The target is a CHC2-type zinc finger domain-containing protein from a marine sediment metagenome, a fold best known from bacterial DNA primases. The binder, a 76-residue helical miniprotein, covered a face built mostly from strands. At its centre lay a patch lined by S89, V90, N91, Y97 and Y98, with polar S67, Q70 and H72 on one side. Arginines R86, R94 and R96 gave the surface much positive charge, H100 sat on a nearby loop, and E103 and Q105 marked the far edge.

Nearly all of the binder's contacts came from its second helix. F54 filled the central patch, D51 and E55 served the polar side, and D59, D62 and D65 faced the arginines. From the first helix, K34 paired with E103. Everything here, structures and outcomes alike, was computed by a model that scored the interface; nothing was measured in a laboratory.

The target sequence: MLAMERSHEGRSTGASSAVYPPGEAPNGRGTERERQNMPGVDFSVLRREITMQQVLDLLDFQATSHSGDQLHGPCPVHGSTSAGSRVFSVNLSRGRYYCHKCESQGNQLELWSAVRDLPLYDAAVDLCGMLGREVPWIEQW

The starting design, and so the first incumbent: RRFRHRRGGLMTPAEEREYERELRRLRRRLDRLKRRIERESDPAAKRRLYDRFFEVMIDYEDILDEYRALRALRAR

Co-folded model of the target and the binder:
């Protein structure tokens, strides 16, 4: 399952709590890279303070149905062409998503990364800008 | 209700093996659900299988995240 191995090519490894530059993904890891003077981003702060709902609102996600704790609707990652599509599932309380067609999955930061086609670091910075909040930089030296 | 590291310190080797076994178990379960979904022709039954698949995937990813976080602490 590609989504479960994630982390590698286009977006790299997951949302581990380790500080991690884009391009290699946490633990995973790597990046890289070249511009090695970039400060780290505290992804655990972002996961706590930015919600899946906020990301869905930025994406103008329109749920087409509900099932228990799950919302369903068109996939913003691969771009479902039918407004009634239900191939994309979100669990708001657990902060996870999955598309049954393109198999993209992850948390809200990874959703933004996938939709904007940016490495996770760049997506986190971009998302902070979209929400008007400061990036939680980590002191690293 | 779910697998948890009882905290207090770094992950022990036995705990690490337990995480790895659970991740393999859930991965096999996800693979079986995916095959059932591929065989299912009734749209309503298929949607219920997708919902079940997603619930198991969330559990798998939560355990994987916890495992990776504990391993990262050990590397410090």
């Amino acid at each position: 399952m590609l989504a479960m191995e994630r982390s590698h090519e286009g977006r790299s490894t997951g949302a581990s709590s380790a500080v991690y530059p884009p391009g290699e993904a946490p633990n995973g890891r790597g990046t890289e890279r070249e511009r090695q003077n970039m400060p780290g981003v505290d992804f655990s702060v972002l996961r706590r303070e930015i919600t899946m709902q906020q990301v869905l609102d930025l994406l103008d996600f329109q749920a087409t149905s509900h099932s228990g704790d799950q919302l369903h609707g068109p996939c913003p990652v691969h771009g479902s062409t039918s407004a009634g599509s239900r191939v994309f599932s979100v669990n708001l309380s657990r902060g996870r998503y999955y598309c049954h067609k393109c198999e993209s999955q992850g948390n809200q930061l990874e959703l933004w990364s996938a939709v904007r086609d940016l490495p996770l670091y760049d997506a986190a910075v971009d998302l902070c800008g979209m929400l008007g909040r400061e990036v939680p930089w980590i002191e690293q030296w | 209700r779910r697998f948890r590291h009882r905290r207090g310190g770094l992950m022990t080797p036995a705990e690490e093996r337990e995480y790895e076994r659970e991740l393999r178990r859930l991965r096999r379960r996800l693979d079986r659900l995916k095959r059932r979904i591929e065989r299912e022709s009734d749209p309503a039954a298929k949607r219920r299988l997708y919902d079940r698949f997603f619930e198991v995937m969330i559990d798998y990813e939560d355990i994987l995240d916890e495992y990776r976080a504990l391993r990262a602490l050990r590397a410090r």

## Trial 1: F54E and E61D

The F54E, E61D mutant's engagement with the target was predicted to fade, so the incumbent stayed. F54 had packed across Q70, S89, V90, N91, R96, Y97 and Y98. E54 instead hydrogen-bonded to H72, S89 and H100, giving up most of that patch. D61 touched R96 rather than Q105, and the shifted pose lost D59's salt bridge with R94. A charged side chain probably suited the largely aromatic and greasy centre poorly, though the shared trial left E61D's part open.

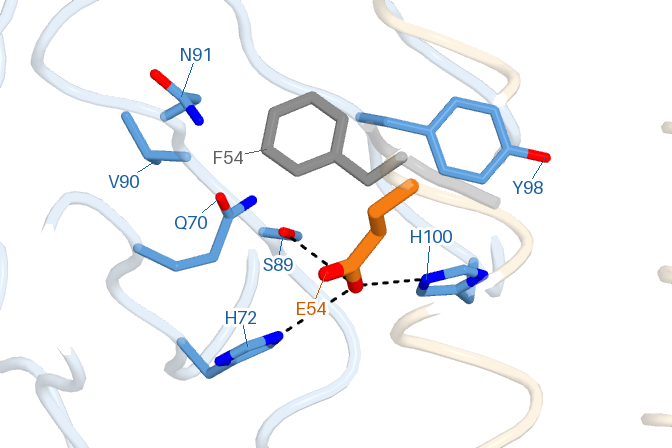
F54E in close-up, with the old side chain in gray, the new one in orange and target residues including Q70, V90, Y98 and H100 in blue. Dashes in these pictures mark polar contacts in a single prediction; the discussion ignores those that don't recur across predictions.

## Trial 2: R27S and D62Y

According to the structural model, R27S with D62Y decreased binding to the target, and the incumbent stayed. On the first helix, R27 had only grazed the target's M1, and S27 made no lasting contact. On the second, D62 had formed salt bridges with R94 and R96, whereas Y62 only brushed R94. E61 picked up a salt bridge with R96 as the pose shifted. The likeliest reason for the loss is that tyrosine has no negative charge to offer two arginines.

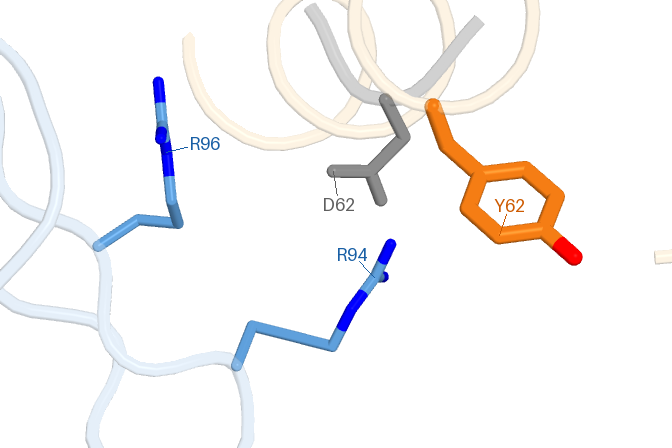
D62Y in close-up, with the target's R94 and R96.

## Trial 3: K34R and D62G

Per the model, K34R with D62G probably impaired recognition of the target, and by a large margin. The incumbent stayed. K34 had formed a salt bridge with the target's E103, and D62 had bridged R94 and R96. The model could not place this mutant reliably, so its new contacts cannot be read. Arginine keeps the positive charge at 34, while glycine removes the whole acidic side chain at 62. That makes D62G the more suspect edit, but the pair was never separated.

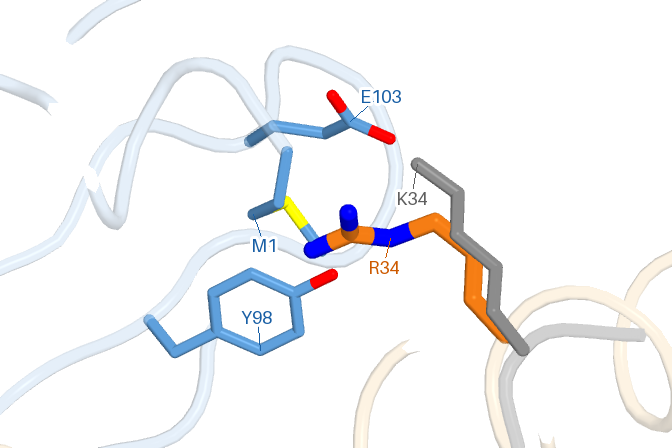
K34R laid onto the earlier design's pose, with the target's M1, Y98 and E103.

## Trial 4: F54I and D62G

F54I with D62G: a much worse binder, by prediction, and the incumbent stayed. F54 was still the residue covering the central patch from Q70 to Y98, and D62 still held R94 and R96. Again the mutant had no dependable pose. Isoleucine is greasy but smaller than phenylalanine and not aromatic, so it may have covered the patch less fully. D62G was also present, as in the previous trial, so the loss cannot be assigned to either edit.

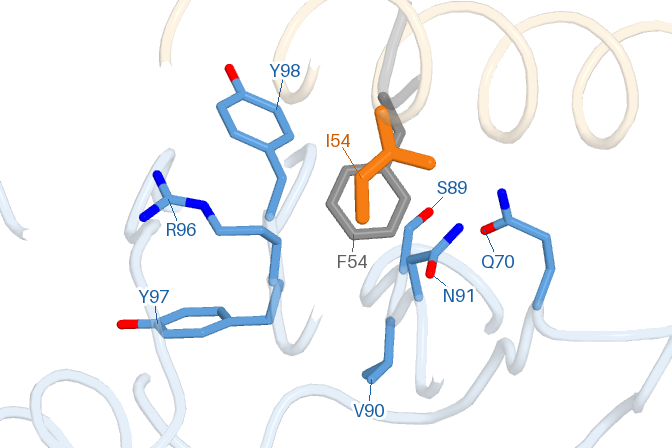
F54I in close-up, with target residues including Q70, V90, R96, Y97 and Y98.

## Trial 5: D62Y and R68K

Flag on D62Y with R68K: a large possible affinity loss, as predicted, and the incumbent stayed. D62Y again removed the acid that faced R94 and R96. R68, near the end of the second helix, had sat close to the target's R6, an unfavorable meeting of like charges. Lysine is positive too, so the edit offered no relief there. With no trustworthy pose for the mutant, the contacts do not show how the two edits shared the loss.

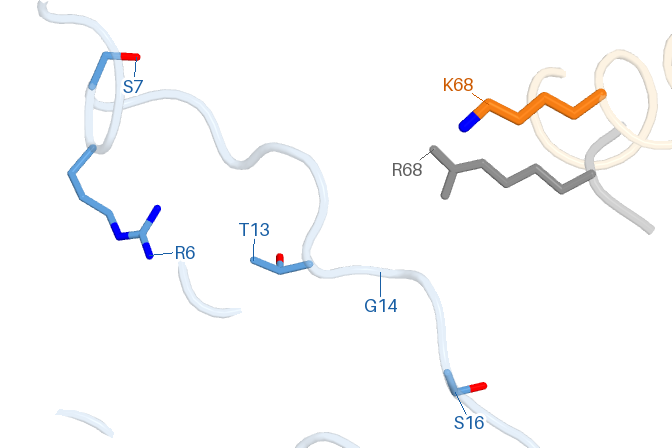
R68K in close-up, with target residues R6, S7, T13, G14 and S16.

## Trial 6: Y50W

Y50W yielded a binder predicted to grip the target far less firmly than the incumbent, which therefore stayed. This was a single edit, so the result belongs to position 50 alone. Y50 had packed on the target's H100. Tryptophan is also aromatic but bulkier, and the model found no dependable placement for the mutant. The extra size may have been hard to fit beside H100, though without a reliable pose that remains a guess.

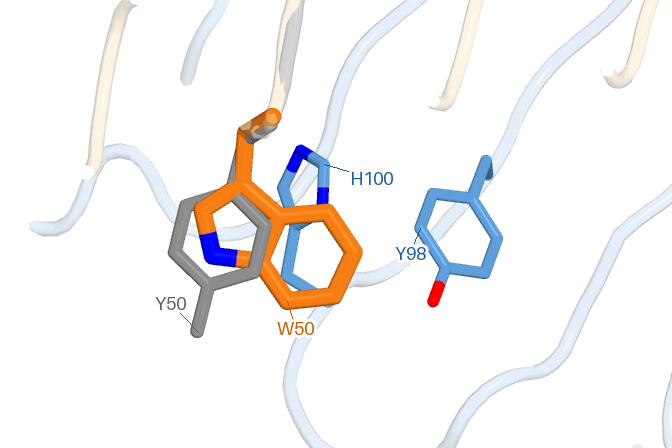
Y50W laid onto the earlier design's pose, with the target's Y98 and H100.

## Trial 7: E61M and D62E

The E61M, D62E mutant's engagement with the target was predicted to intensify, and it became the incumbent. E61 had packed on Q105; M61 packed on both Q105 and R96. D62 had bridged R94 and R96, while E62 kept only the bridge with R94. The pose shifted as well. Methionine's longer, uncharged side chain may have gained surface while glutamate preserved the acid at 62. Which edit mattered more is unknown.

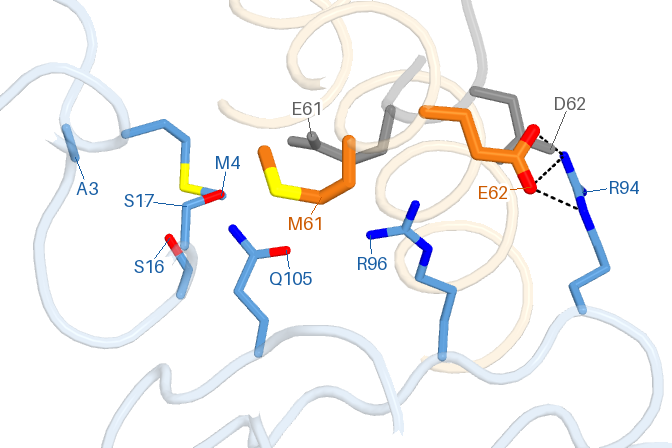
E61M and D62E in close-up, with target residues including R94, R96 and Q105.

## Trial 8: L23F and E62R

According to the structural model, L23F with E62R strongly decreased binding to the target, and the incumbent stayed. Position 23, on the first helix, had no lasting target contact before or after. At 62, the salt bridge between the binder's glutamate and the target's R94 gave way to arginine beside arginine. The pose shifted, and D65 lost its salt bridge with R96. Repulsion between like charges is a plausible cause, though L23F was not tested alone.

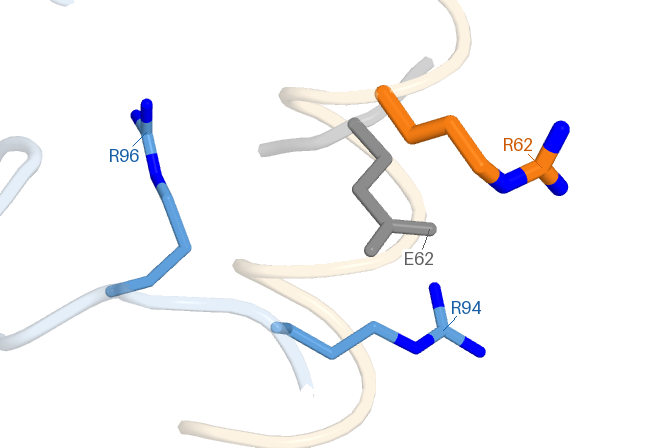
E62R in close-up, with the target's R94 and R96.

## Trial 9: Y50M

Per the model, Y50M probably enhanced recognition of the target, and this mutant became the incumbent. M50 packed on H100, just as Y50 had. The pose shifted, and nearby R47 gained a hydrogen bond and packing with H72, plus a hydrogen bond to the backbone of R86. Methionine is slimmer and more flexible than tyrosine or tryptophan, which may have let it settle against H100 more easily.

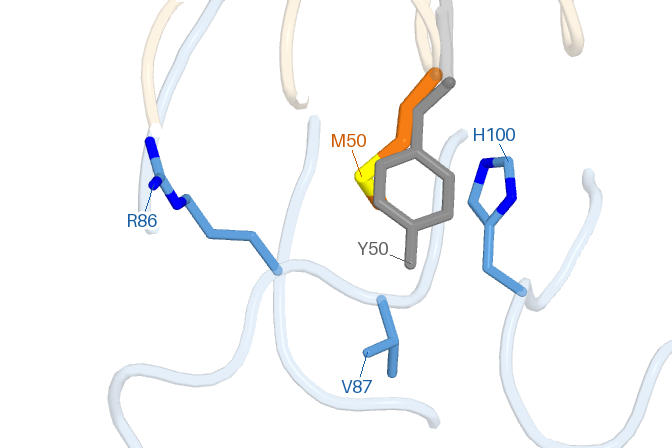
Y50M in close-up, with the target's R86, V87 and H100.

## Trial 10: M50T and M61E

M50T with M61E: a far worse binder, by prediction, and the incumbent stayed. Both edits replaced methionines that were in use. M50 had packed on H100, and M61 on R96, Q105 and G106. The model could not settle the mutant on the target. Threonine is shorter than methionine and more polar, so lost greasy contact is a reasonable suspicion. The trial does not show which position cost more.

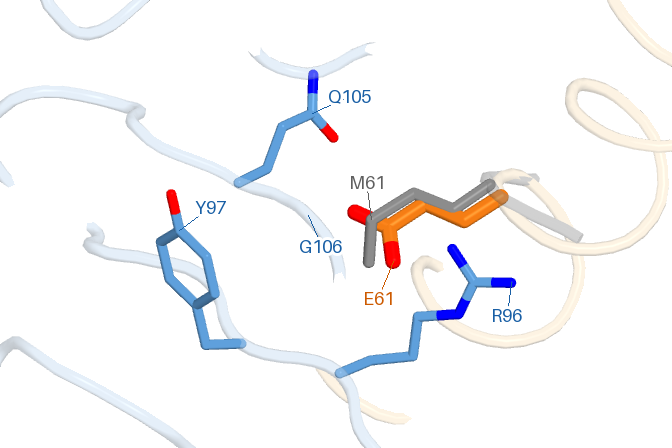
M61E laid onto the earlier design's pose, with the target's R96, Y97, Q105 and G106.

## Trial 11: F54P

Flag on F54P: possible affinity loss, as modelled, and the incumbent stayed. This edit tested position 54 alone. F54 had spread over Q70, S89, V90, N91, R96, Y97 and Y98, while P54 touched only S89 and H100. Some contacts appeared elsewhere, including a salt bridge from D51 to R86, but R47 lost its contacts with H72. The new contacts evidently did not make up for the old ones, probably because proline is too small to cover the patch as phenylalanine did.

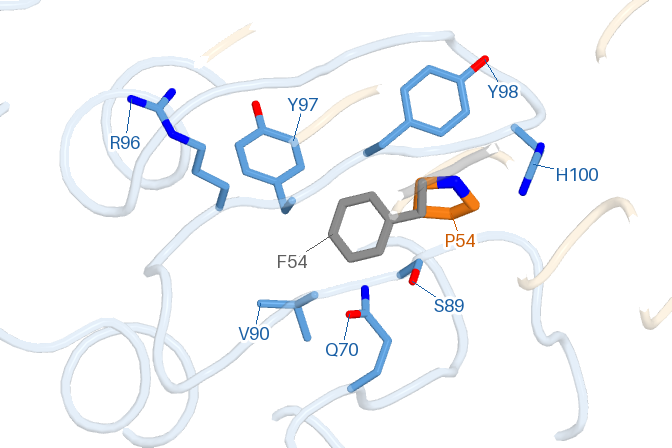
F54P in close-up, with target residues including Q70, V90, Y97, Y98 and H100.

## Trial 12: M50Y and D51N

M50Y with D51N yielded a binder predicted to grip the target less firmly than the incumbent, which stayed. Y50 packed on H100, as M50 had. D51 had hydrogen-bonded to S67 and H72, but N51 reached only H72. The pose shifted, and R47 lost its contacts with H72 and the backbone of R86. The first edit undid Y50M, which had been favorable alone, so it may account for some of the loss. Asparagine's lack of charge may account for the rest.

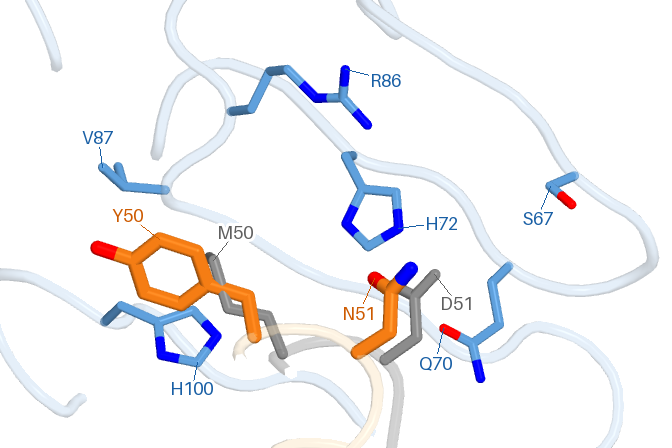
M50Y and D51N in close-up, with target residues including S67, H72, R86 and H100.

## Trial 13: D51E

The D51E mutant's engagement with the target was predicted to hold about steady, so the incumbent stayed. E51 kept the hydrogen bond to S67 but lost the one to H72. It also packed on Q70 and hydrogen-bonded to it through the binder's own backbone. R47 again lost its contacts with H72 and the backbone of R86, this time at no clear cost. Keeping the acid may explain the tolerance, since glutamate differs from aspartate mainly in length.

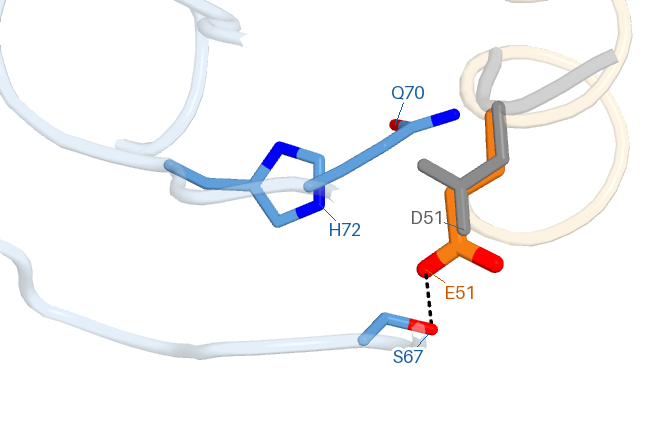
D51E in close-up, with the target's S67, Q70 and H72.

## Trial 14: I58V and A69Y

According to the structural model, I58V with A69Y increased binding to the target, and the mutant became the incumbent. I58 had packed on N91, R94 and R96; the slightly smaller V58 kept R94 and R96 but let go of N91. At 69, neither alanine nor tyrosine made a lasting contact. The pose shifted, but the listed contacts do not explain the gain, and neither edit can claim it.

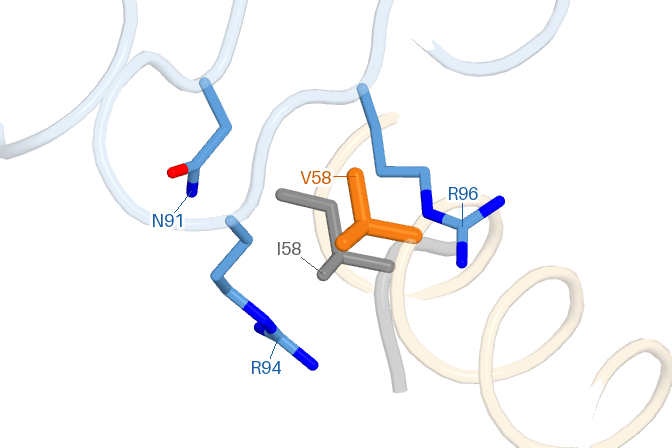
I58V in close-up, with the target's N91, R94 and R96.

## Trial 15: E55Q and V58E

Per the model, E55Q with V58E probably impaired recognition of the target severely, and the incumbent stayed. E55 had only brushed Q70 in the incumbent, while V58 had packed on R94 and R96. No reliable pose emerged, so the fate of those contacts is unknown. Glutamate might have been expected to welcome two arginines, yet the pair failed by prediction. Burying a charge where a greasy side chain had packed may have been costly.

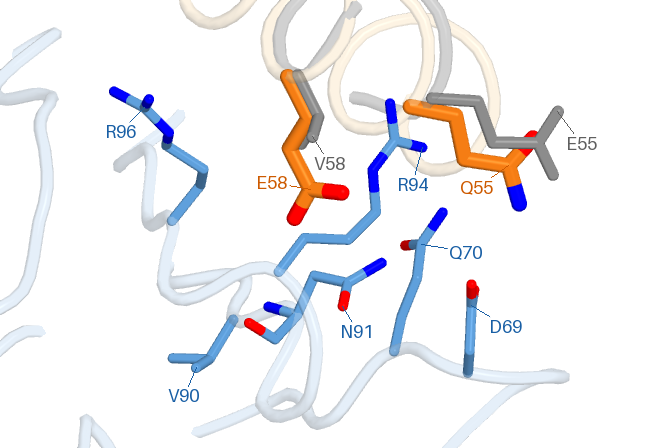
E55Q and V58E laid onto the earlier design's pose, with target residues including Q70, N91, R94 and R96.

## Trial 16: R47Y

R47Y: no real change in predicted binding, so the incumbent stayed. R47 had packed on the target's R86 and hydrogen-bonded to its backbone, despite the like charges nearby. Y47 still packed on R86, and D51 gained a salt bridge with it as the pose shifted. Losing the hydrogen bond while easing the charge clash may have roughly balanced out.

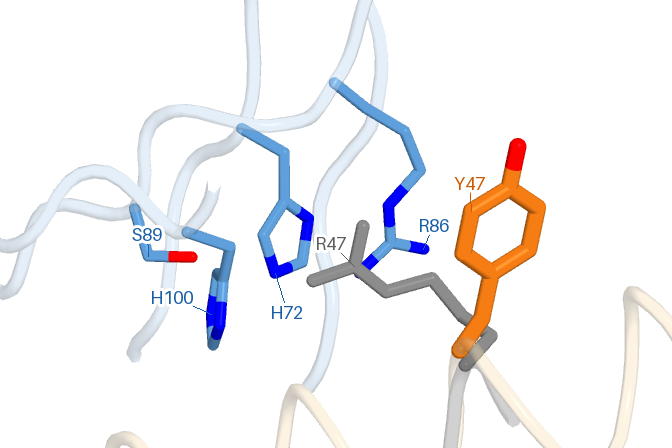
R47Y in close-up, with the target's H72, R86, S89 and H100.

## Trial 17: R68N

Flag on R68N: possible no-op for affinity, as modelled, and the incumbent stayed. In the incumbent, R68 had formed salt bridges with the target's E5 and E9, packed on E9 and hydrogen-bonded to its backbone. N68 made no lasting contact at all. Losing so much on paper at so little predicted cost suggests that these contacts contributed little.

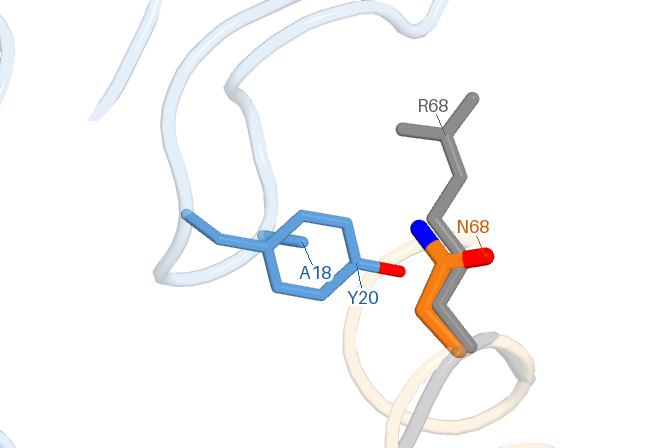
R68N, with the old binder laid onto the new pose, and the target's A18 and Y20.

## Trial 18: L64Q and R68E

L64Q with R68E yielded a binder predicted to grip the target about as firmly as the incumbent, which stayed. Position 64 had no lasting target contact with either residue. E68 gave up R68's contacts with E5 and E9 and only grazed M1 and L2. Even reversing the charge at 68 brought no clear penalty, in keeping with a minor role for that position.

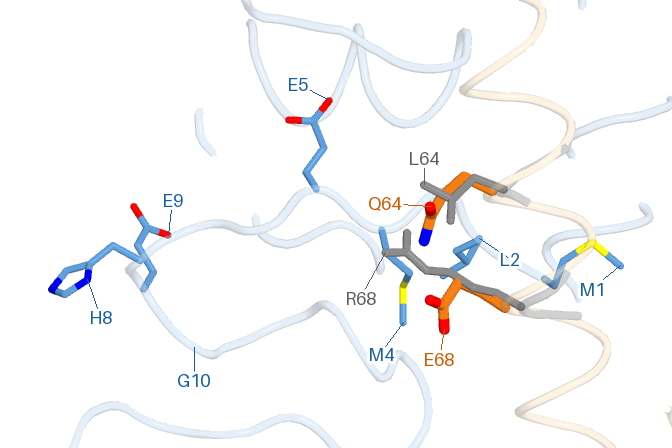
L64Q and R68E in close-up, with target residues including M1, L2, E5 and E9.

## Trial 19: D59Y

The D59Y mutant's engagement with the target was predicted to remain about steady, and the incumbent stayed. D59 had formed a salt bridge with R94, and Y59 barely met that residue. The pose shifted. E62 had also bridged R94 in the incumbent, so the acid at 59 may have been partly redundant.

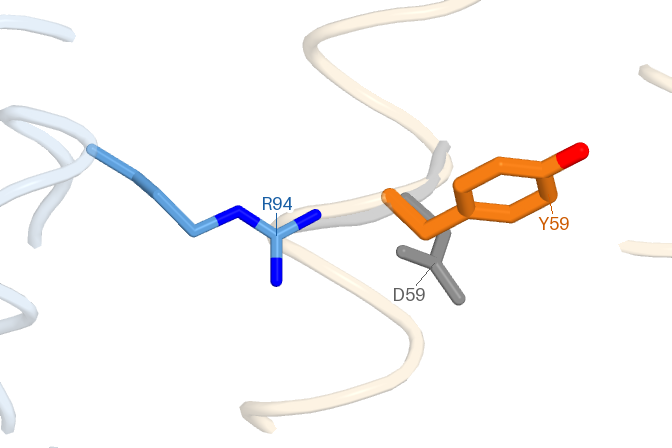
D59Y, with the old binder laid onto the new pose, and the target's R94.

## The design that came through

The best design overall was the mutant from trial 14, which carried Y50M, I58V, E61M, D62E and A69Y. It was predicted to bind far better than the starting design, with a confidently modelled interface.

The final sequence: RRFRHRRGGLMTPAEEREYERELRRLRRRLDRLKRRIERESDPAAKRRLMDRFFEVMVDYMEILDEYRYLRALRAR

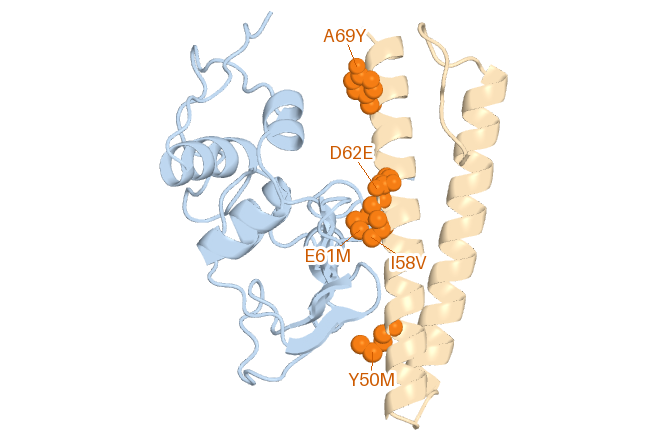
The whole final complex, with the target in pale blue, the binder in pale orange, and the side chains that differ from the start as orange spheres.

## What this target wants from a binder

The predictions favor a second helix with a large aromatic residue at its core. F54 covered the patch around V90, Y97 and Y98, and no replacement matched it: proline failed alone, while glutamate and isoleucine failed in company. Beside it, position 50 favored methionine against H100. Tryptophan was strongly disfavored, and tyrosine was weaker than methionine in the direct comparison.

Toward the arginines, the predictions favor an acid at 62, where aspartate and glutamate both served. Tyrosine, glycine and arginine all appeared in losing mutants, though always with a second edit. Position 58 seems to want a modest greasy side chain, and position 61 appears to suit methionine, but both lessons rest on paired edits. At 51, either acid was accepted; asparagine was tried only alongside a poorer residue at 50.

Positions 47, 59 and 68 look like places with room to change, since substitutions there cost little in the later design, even when visible contacts vanished. A new binder would do best, on these predictions, to protect the aromatic centre and the acid at 62 first, to avoid bulk at 50 and positive charge facing R94, and not to count every salt bridge at the rim as essential.